# Side-chain replacements in a nanobody against a bacterial toxin

The target was a bacterial toxin, possibly a single domain of it.

Target sequence: MRYQVSVQFEFDPGKSDSNKTKHGINFVEAQALWKSKHVLLGAKGALEKRYLIIGRIGGEYWSAIITYRGAAIRIISVRKSTAIEIEAYAKIAG

Starting nanobody, numbered sequentially along the chain: QVQLQESGGGLVQAGGSLRLSCAVSGSFDSIILMGWYRQAPGKQREFVASITSDGITDYRDSVKGRFTISRDNAKNTVYLQMNSLKPEDTAVYYCNADVLYLGRGGSLDEYWGQGTQVTVSS

Structure prediction before any mutation:
């Protein structure tokens, strides 16, 4: 039984595999973003809220686009953070 | 601020095709996500398709295989190719963007176009 106290993840397995090929990370590996310091940005007022999460996995910054499906987090895409996104992380977390 | 300008809507017979365009203008630090939503009379606005800056697409199940979202980064334009149109696709289609600004504290802001009418007759 996996330890997972408060967070459930869902995603398209095909998209997860494609993300690994394109960006070097799949959506199982990307769950590490939630295990350390991260920043979560959500657009205000949106009916179907989308969020940008920015954080570190190892020595690199990664950005994911996610949405919520009930209590579960749906990962849409993950890639290395751009310089702009790293700067946003610093402004919010610092 | 950004402005989103939709075009390409119109009247088409069932089984036909349309291509919508959405051009982005104005100032921004980064566009994180662009997409299309639609709203039929008496219904809530619903997600249709989205595309990330790096080309990852997502679709509402009912349009998968019929609609294709794409982008032209040189023109800051996103497209929605709609094939095999059905009367139930009739709606006002809105372009949407999530834009990152590095202002004090950083922010992610949502923008909408004015909408373009798509009408599919049987």
């Amino acid at each position: 039984m996996r330890y997972q106290v408060s967070v459930q993840f869902e995603f398209d397995p095909g998209k997860s595999d494609s993300n690994k090929t394109k960006h070097g990370i799949n959506f199982v590996e990307a769950q590490a973003l939630w295990k350390s310091k991260h920043v979560l940005l959500g657009a205000k007022g949106a009916l179907e809220k989308r969020y940008l999460i920015i954080g570190r996995i190892g020595g690199e910054y990664w950005s994911a686009i996610i949405t919520y499906r009930g209590a579960a987090i749906r990962i849409i895409s993950v890639r290395k953070s751009t310089a702009i996104e790293i700067e946003a992380y610093a402004k919010i977390a610092g | 601020q950004v402005q989103l300008q939709e075009s390409g809507g119109g009247l088409v017979q069932a089984g036909g095709s349309l291509r919508l365009s959405c051009a982005v203008s104005g100032s921004f630090d980064s566009i994180i996500l662009m997409g299309w939503y639609r709203q039929a009379p008496g219904k809530q606005r619903e997600f249709v398709a989205s595309i990330t800056s790096d080309g990852i697409t997502d679709y509402r199940d009912s349009v998968k295989g019929r609609f294709t979202i794409s982008r032209d980064n040189a023109k800051n334009t996103v497209y929605l190719q709609m094939n095999s149109l059905k009367p139930e696709d009739t709606a006002v289609y809105y372009c949407n963007a999530d834009v990152l600004y590095l202002g004090r504290g950083g922010s992610l802001d949502e923008y909408w176009g004015q909408g373009t009418q798509v009408t599919v007759s049987s």

All structures and outcomes here were computed, and none was confirmed by experiment.

## 1. Asp54Gln and Asp58Arg

In the starting design, the first reference, CDR2's Asp54 hydrogen-bonded to the target's Lys22 and His23 and formed a salt bridge with its Arg79. The binder's Asp58 paired with target Arg74. With both replaced, predicted binding suffered greatly. No reliable pose emerged, plausibly because acids had been removed from a basic surface.

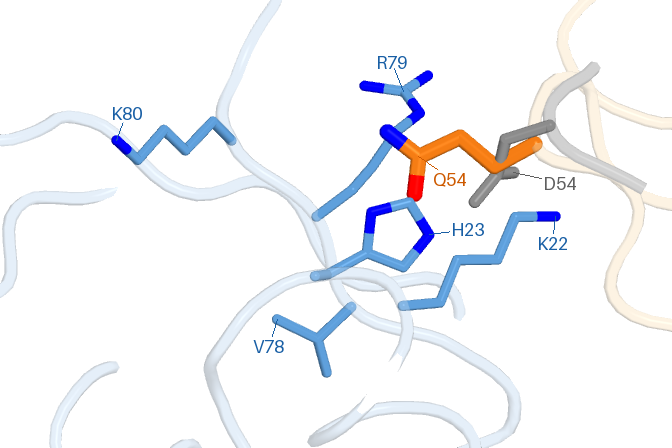
Asp54Gln overlaid on the earlier pose near Lys22, His23 and Arg79, with the old side chain gray, the new one orange and target residues blue. These views use one predicted model apiece and draw its polar contacts as dashes; the text counts only contacts that most of the models share.

## 2. Ile32Met and Leu100Arg

Ile32 in CDR1 rested against the target's Leu52 and Ile65, and Leu100 in CDR3 against its Glu85 and Ala88. When these replacements were tried, modelled binding dropped sharply. The complex could not be placed with confidence. Longer side chains, one charged, may have fitted these packing sites poorly.

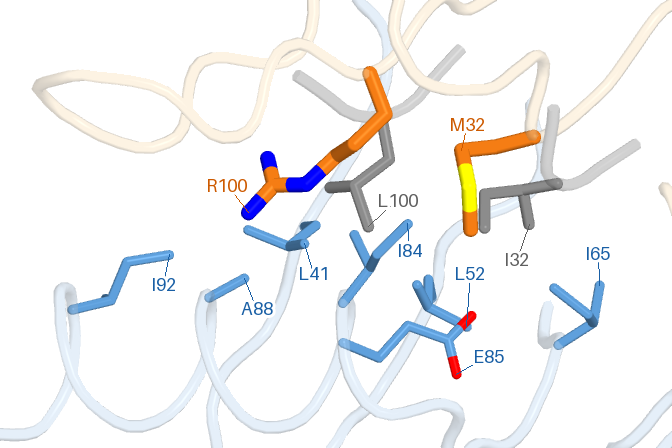
Ile32Met and Leu100Arg with target Leu52, Ile65, Glu85 and Ala88.

## 3. Ser53Asp and Leu102Arg

Ser53 in CDR2 grazed the target's Arg79, while Leu102 in CDR3 lay against its helical Ile84, Glu87 and Ala88. Computed against the reference, the outcome was positive, and this variant became the reference.

Asp53 formed a salt bridge with target Arg79, despite approaching the like-charged Glu85. Arg102 kept packing on target Ile84 and paired with Glu87. The binder's Leu108 also gained a backbone hydrogen bond to target Gly42. Charge complementarity probably helped, though neither replacement was tested alone.

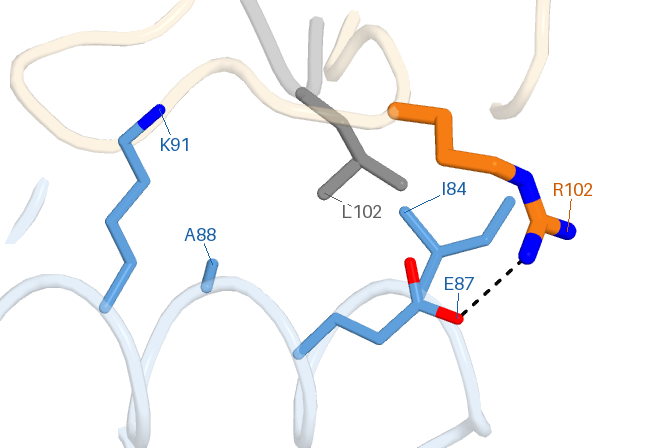
Leu102Arg with target Ile84, Glu87, Ala88 and Lys91.

## 4. Leu33Phe and Asp54Tyr

Leu33 in CDR1 packed against the target's Arg50, and the binder's Asp54 engaged target Lys22, His23 and Arg79. With aromatics at both positions, predicted binding suffered severely. No dependable pose was found; crowding or the loss of the acid could have been responsible.

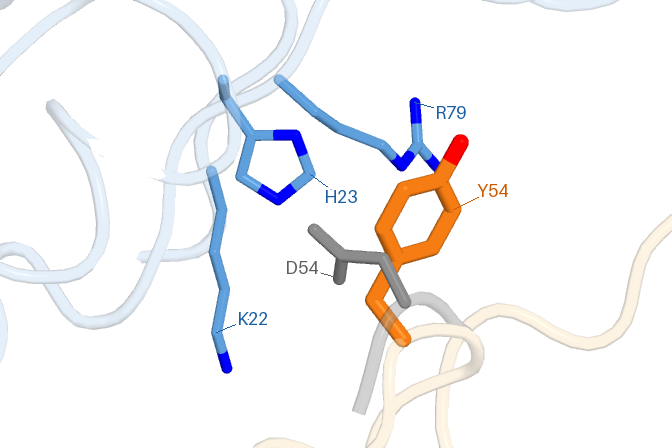
Asp54Tyr with target Lys22, His23 and Arg79.

## 5. Ile56Ser and Gly105Leu

Ile56 in CDR2 leaned on the target's Ser77, and Gly105 in CDR3 only skimmed its Ile92. On trying this pair, modelled binding rose, and both replacements entered the reference.

Ser56 made little contact, but Leu105 spread across target Ile84, Glu87, Ala88 and Lys91. Leucine can cover the hydrocarbon portions of even charged residues, so this packing was the likelier, though unisolated, source of the gain.

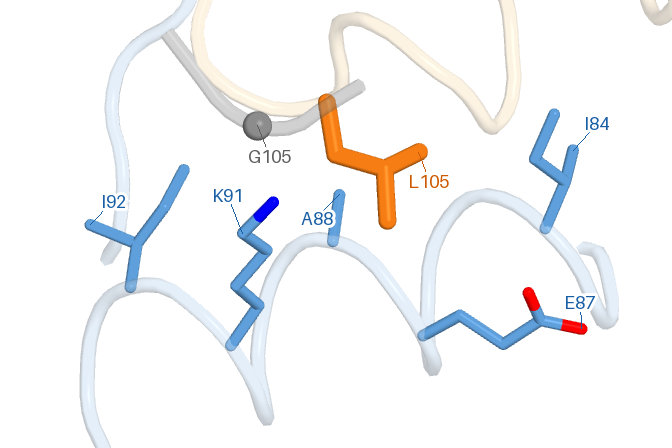
Gly105Leu with target Ile84, Glu87, Ala88, Lys91 and Ile92.

## 6. Gly106Glu and Ser107Val

In CDR3, Gly106 brushed the target's Leu41 and Ile92, and Ser107 its Leu41, Gly42 and Lys44. The computed outcome was essentially flat, so the reference stood.

Glu106 formed a salt bridge with target Lys91, while Val107 stayed peripheral. An exposed ion pair competes with water, which may explain why it brought no net benefit.

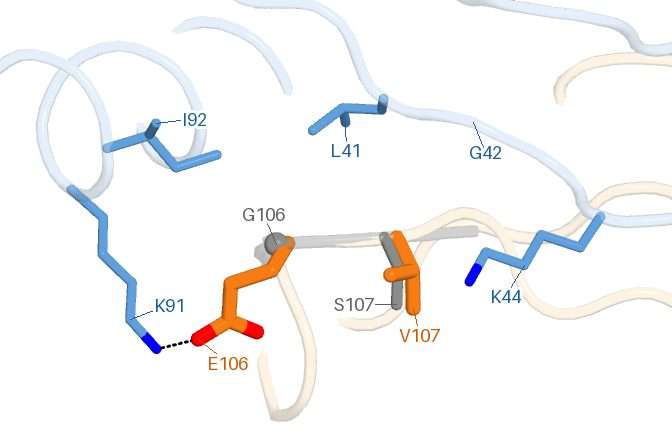
Gly106Glu and Ser107Val with target Leu41, Gly42, Lys44 and Lys91.

## 7. Asp54Ser and Leu100Phe

The binder's Asp54 contacted target Lys22, His23 and Arg79, and its Leu100 now lay on target Ile84 and Glu85. Predicted binding suffered with these replacements.

Ser54 retained only the backbone hydrogen bond to target Lys22. Phe100 packed on target Leu41, Ile84 and Ala88. Serine was probably too short to preserve the aspartate's network, although phenylalanine may have shared the blame.

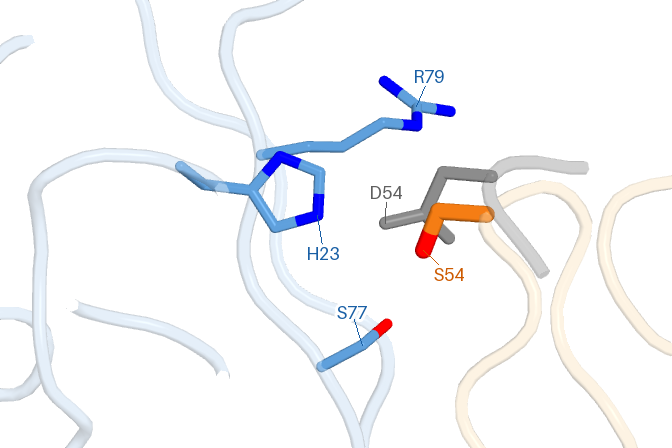
Asp54Ser with target His23, Ser77 and Arg79.

## 8. Asp29Val and Gly55Gln

Asp29 in CDR1 packed on the target's Ile84, and Gly55 in CDR2 just reached its Lys22. When the pair was tried, modelled binding dropped.

Val29 still touched target Ile84, and Gln55 found no lasting partner. Contacts with target Arg50 were reshuffled, but nothing clearly explained the decline.

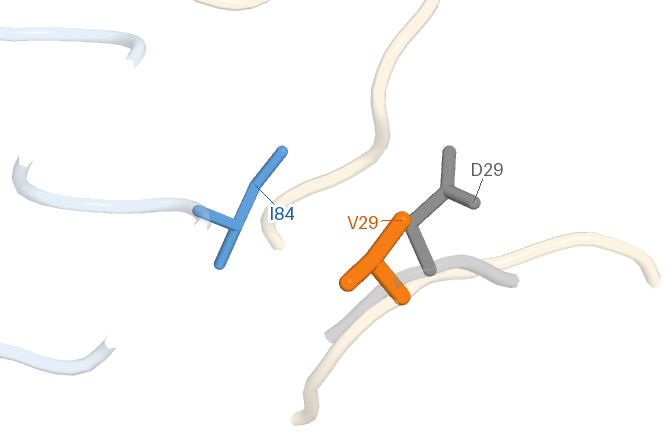
Asp29Val with target Ile84.

## 9. Ser50Asn and Asp58Tyr

In CDR2, Ser50 lightly touched the target's Arg50, while Asp58 formed salt bridges with its Arg50 and Arg74. The computed outcome was strongly negative, with no trustworthy pose. As in variant 1, removing the acid at binder position 58 was a plausible cause.

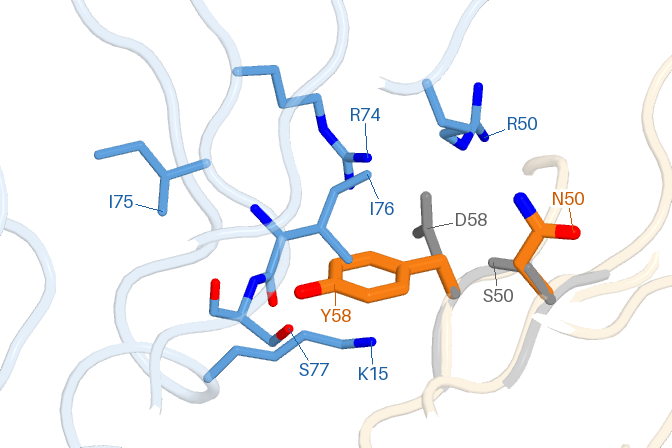
Ser50Asn and Asp58Tyr overlaid on the earlier pose near target Arg50, Arg74 and Ile76.

## 10. Ile32Tyr and Leu100Phe

The binder's Ile32 sat against target Leu52, and its Leu100 against target Ile84 and Glu85. With both made aromatic, predicted binding suffered heavily.

Tyr32 kept target Leu52 and hydrogen-bonded to Glu85, while Phe100 packed on target Leu41 and Ile84. However, the binder's Thr57 lost its backbone hydrogen bond to target Lys15. The rings may have disturbed the wider fit despite their local contacts.

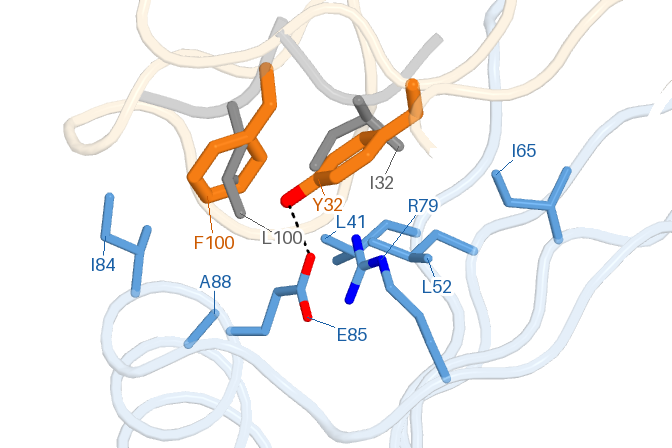
Ile32Tyr and Leu100Phe with target Leu41, Leu52, Ile84 and Glu85.

## 11. Ser50Asn and Leu108Pro

The binder's Ser50 grazed target Arg50. Leu108 in CDR3 lay along the target strand from Leu41 to Ala43, hydrogen-bonding backbone to backbone with Gly42. Modelled binding dropped when these replacements were tried.

Asn50 made only glancing contacts, and Pro108 held on to target Leu41 alone. Proline has no backbone amide hydrogen and restricts the chain, which probably hindered pairing with the strand.

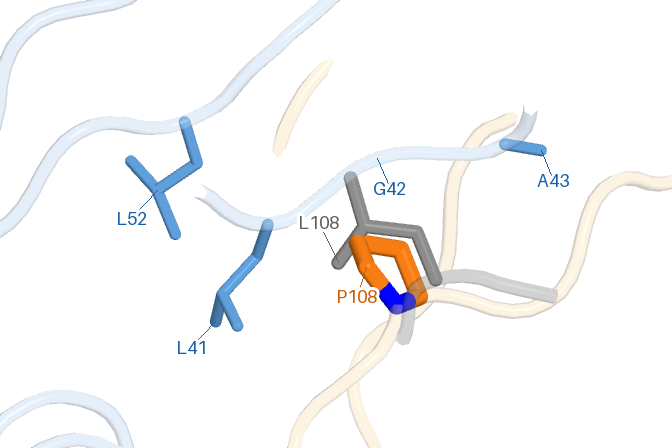
Leu108Pro with target Leu41, Gly42 and Ala43.

## 12. Gly55Ser and Gly106Glu

The binder's Gly55 skimmed target Lys22, and its Gly106 target Leu41 and Ile92. Computed against the reference, the outcome was positive, and both replacements were carried forward.

Ser55 had no steady partner, and Glu106 merely brushed the target, without the Lys91 salt bridge of variant 6. Elsewhere, the binder's Ile32 and Leu33 gained packing on target Ile65. Direct contacts did not explain the gain; replacing glycines may have steadied the loops.

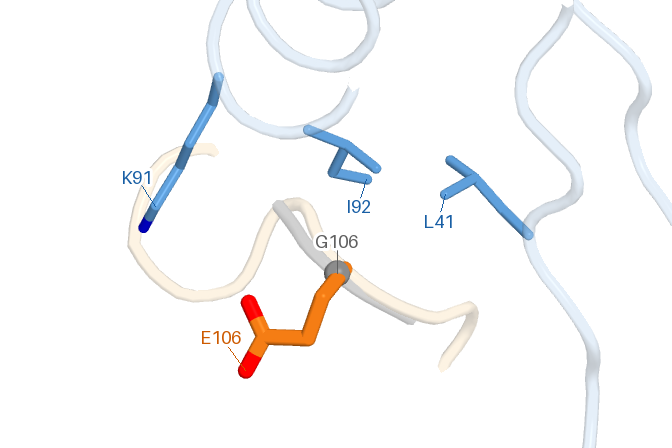
Gly106Glu with target Leu41, Lys91 and Ile92.

## 13. Asn96Asp and Tyr101Ile

In CDR3, Asn96 had slight contact with the target's Arg50, and Tyr101 with its Ile84. Predicted binding suffered under these replacements.

Neither new residue held a contact, so an acid near an arginine did not guarantee a salt bridge. The binder's Leu33 and Asp58 also lost packing, suggesting an indirect effect.

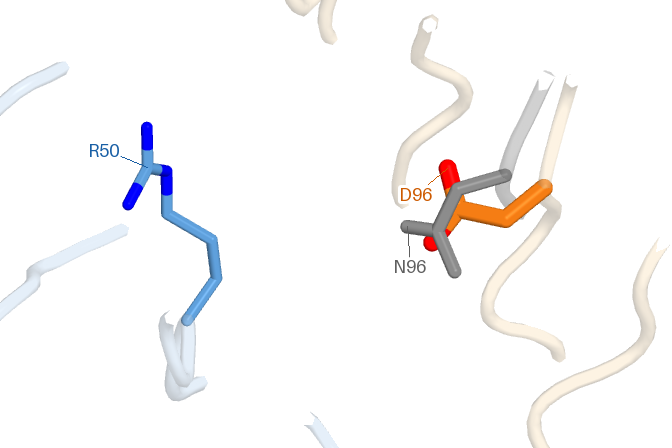
Asn96Asp with target Arg50.

## 14. Asp54Pro and Leu108Lys

The binder's Asp54 now hydrogen-bonded to target Ser77 as well as Lys22 and His23, and its Leu108 lay along target Leu41 to Ala43. On trying this pair, modelled binding dropped steeply.

The nanobody adopted a different pose, with Pro54 out of contact and Lys108 against target Leu40, Tyr51 and Tyr68. Disrupting both anchors probably cost it the original orientation.

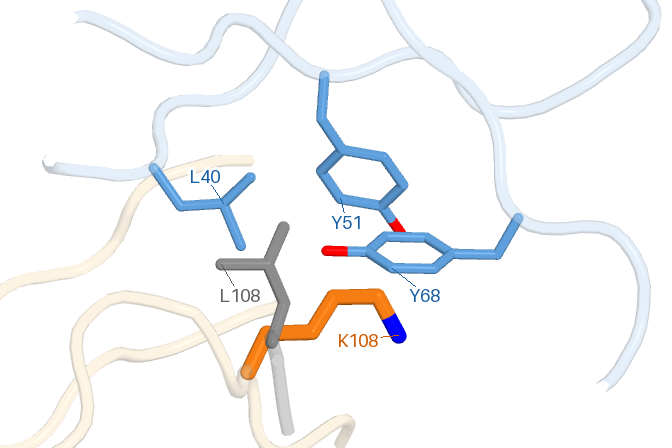
Leu108Lys, with the old binder overlaid on the new pose, near target Leu40, Tyr51 and Tyr68.

## 15. Asp54His and Leu108Phe

The binder's Asp54 again began in its polar network, and Leu108 paired with target Gly42. The computed outcome was strongly negative.

His54 kept the packing and the backbone bond to target Lys22, but lost the hydrogen bonds to His23 and Ser77. Phe108 extended its packing to target Arg50 and Tyr51 but lost the Gly42 bond. Extra bulk apparently could not substitute for well-placed hydrogen bonds.

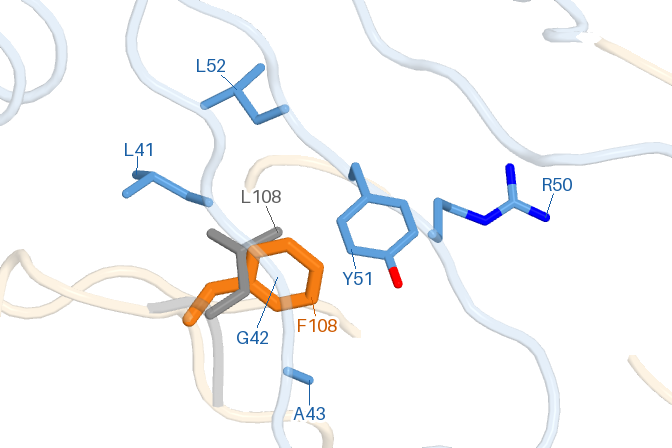
Leu108Phe with target Leu41, Gly42, Ala43, Arg50 and Tyr51.

## 16. Asp29Gly and Leu108Arg

The binder's Asp29 rested on target Ile84, and its Leu108 on the target strand around Gly42. When these replacements were tried, modelled binding fell markedly.

The pose shifted, leaving Gly29 without a partner and Arg108 only grazing target Lys44. A long, charged side chain probably suited the nonpolar strand surface poorly, though glycine may have contributed.

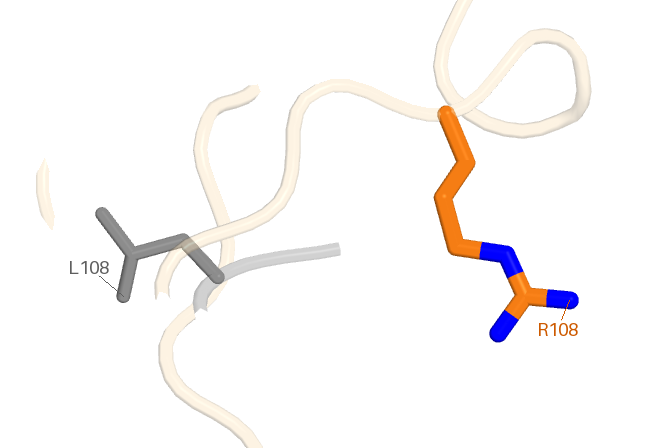
Leu108Arg, with the old binder overlaid on the new pose and no target residue near enough to draw.

## What the predictions favored

Variant 12 was the best design, predicted to bind far better than the start and with a confidently modelled interface. It carried Ser53Asp, Gly55Ser, Ile56Ser, Leu102Arg, Gly105Leu and Gly106Glu.

Final sequence: QVQLQESGGGLVQAGGSLRLSCAVSGSFDSIILMGWYRQAPGKQREFVASITDDSSTDYRDSVKGRFTISRDNAKNTVYLQMNSLKPEDTAVYYCNADVLYRGRLESLDEYWGQGTQVTVSS

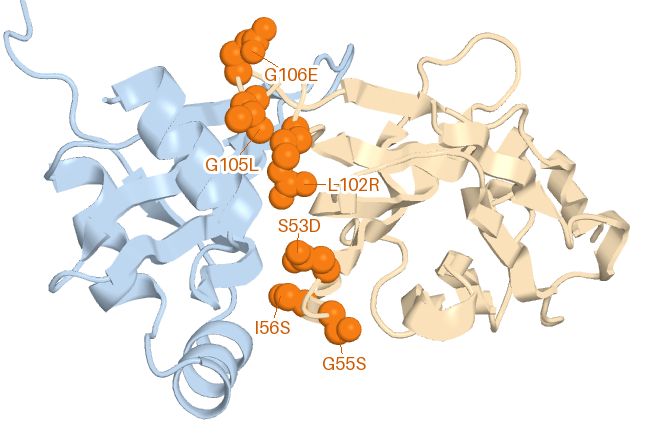
The final complex, with the target pale blue, the binder pale orange and side chains differing from the start as orange spheres.

Because replacements came in pairs, preferences at single positions remained inferences. The predictions favored acids facing the target's arginines: binder Asp53 at Arg79, Asp58 at Arg69 and Arg74, and Asp98 and Glu110 at Arg50. The binder's Asp54 supplied hydrogen bonds to target Lys22, His23 and Ser77, and its Arg102 complemented target Glu87.

Aliphatic side chains were favored for packing: binder Ile32 and Leu33 on target Ile65, Leu100 on Leu41 and Ile84, Leu105 along the helix from Ile84 to Lys91, and Leu108 on the strand at Gly42. Serine at binder positions 55 and 56 and glutamate at 106 were worth retaining, with less evident reasons.

The predictions argued against replacing the binder's Asp54, Asp58 or Leu108, and against larger side chains at its positions 32, 33 and 100. Every variant that made such a change fared worse, even when it added contacts.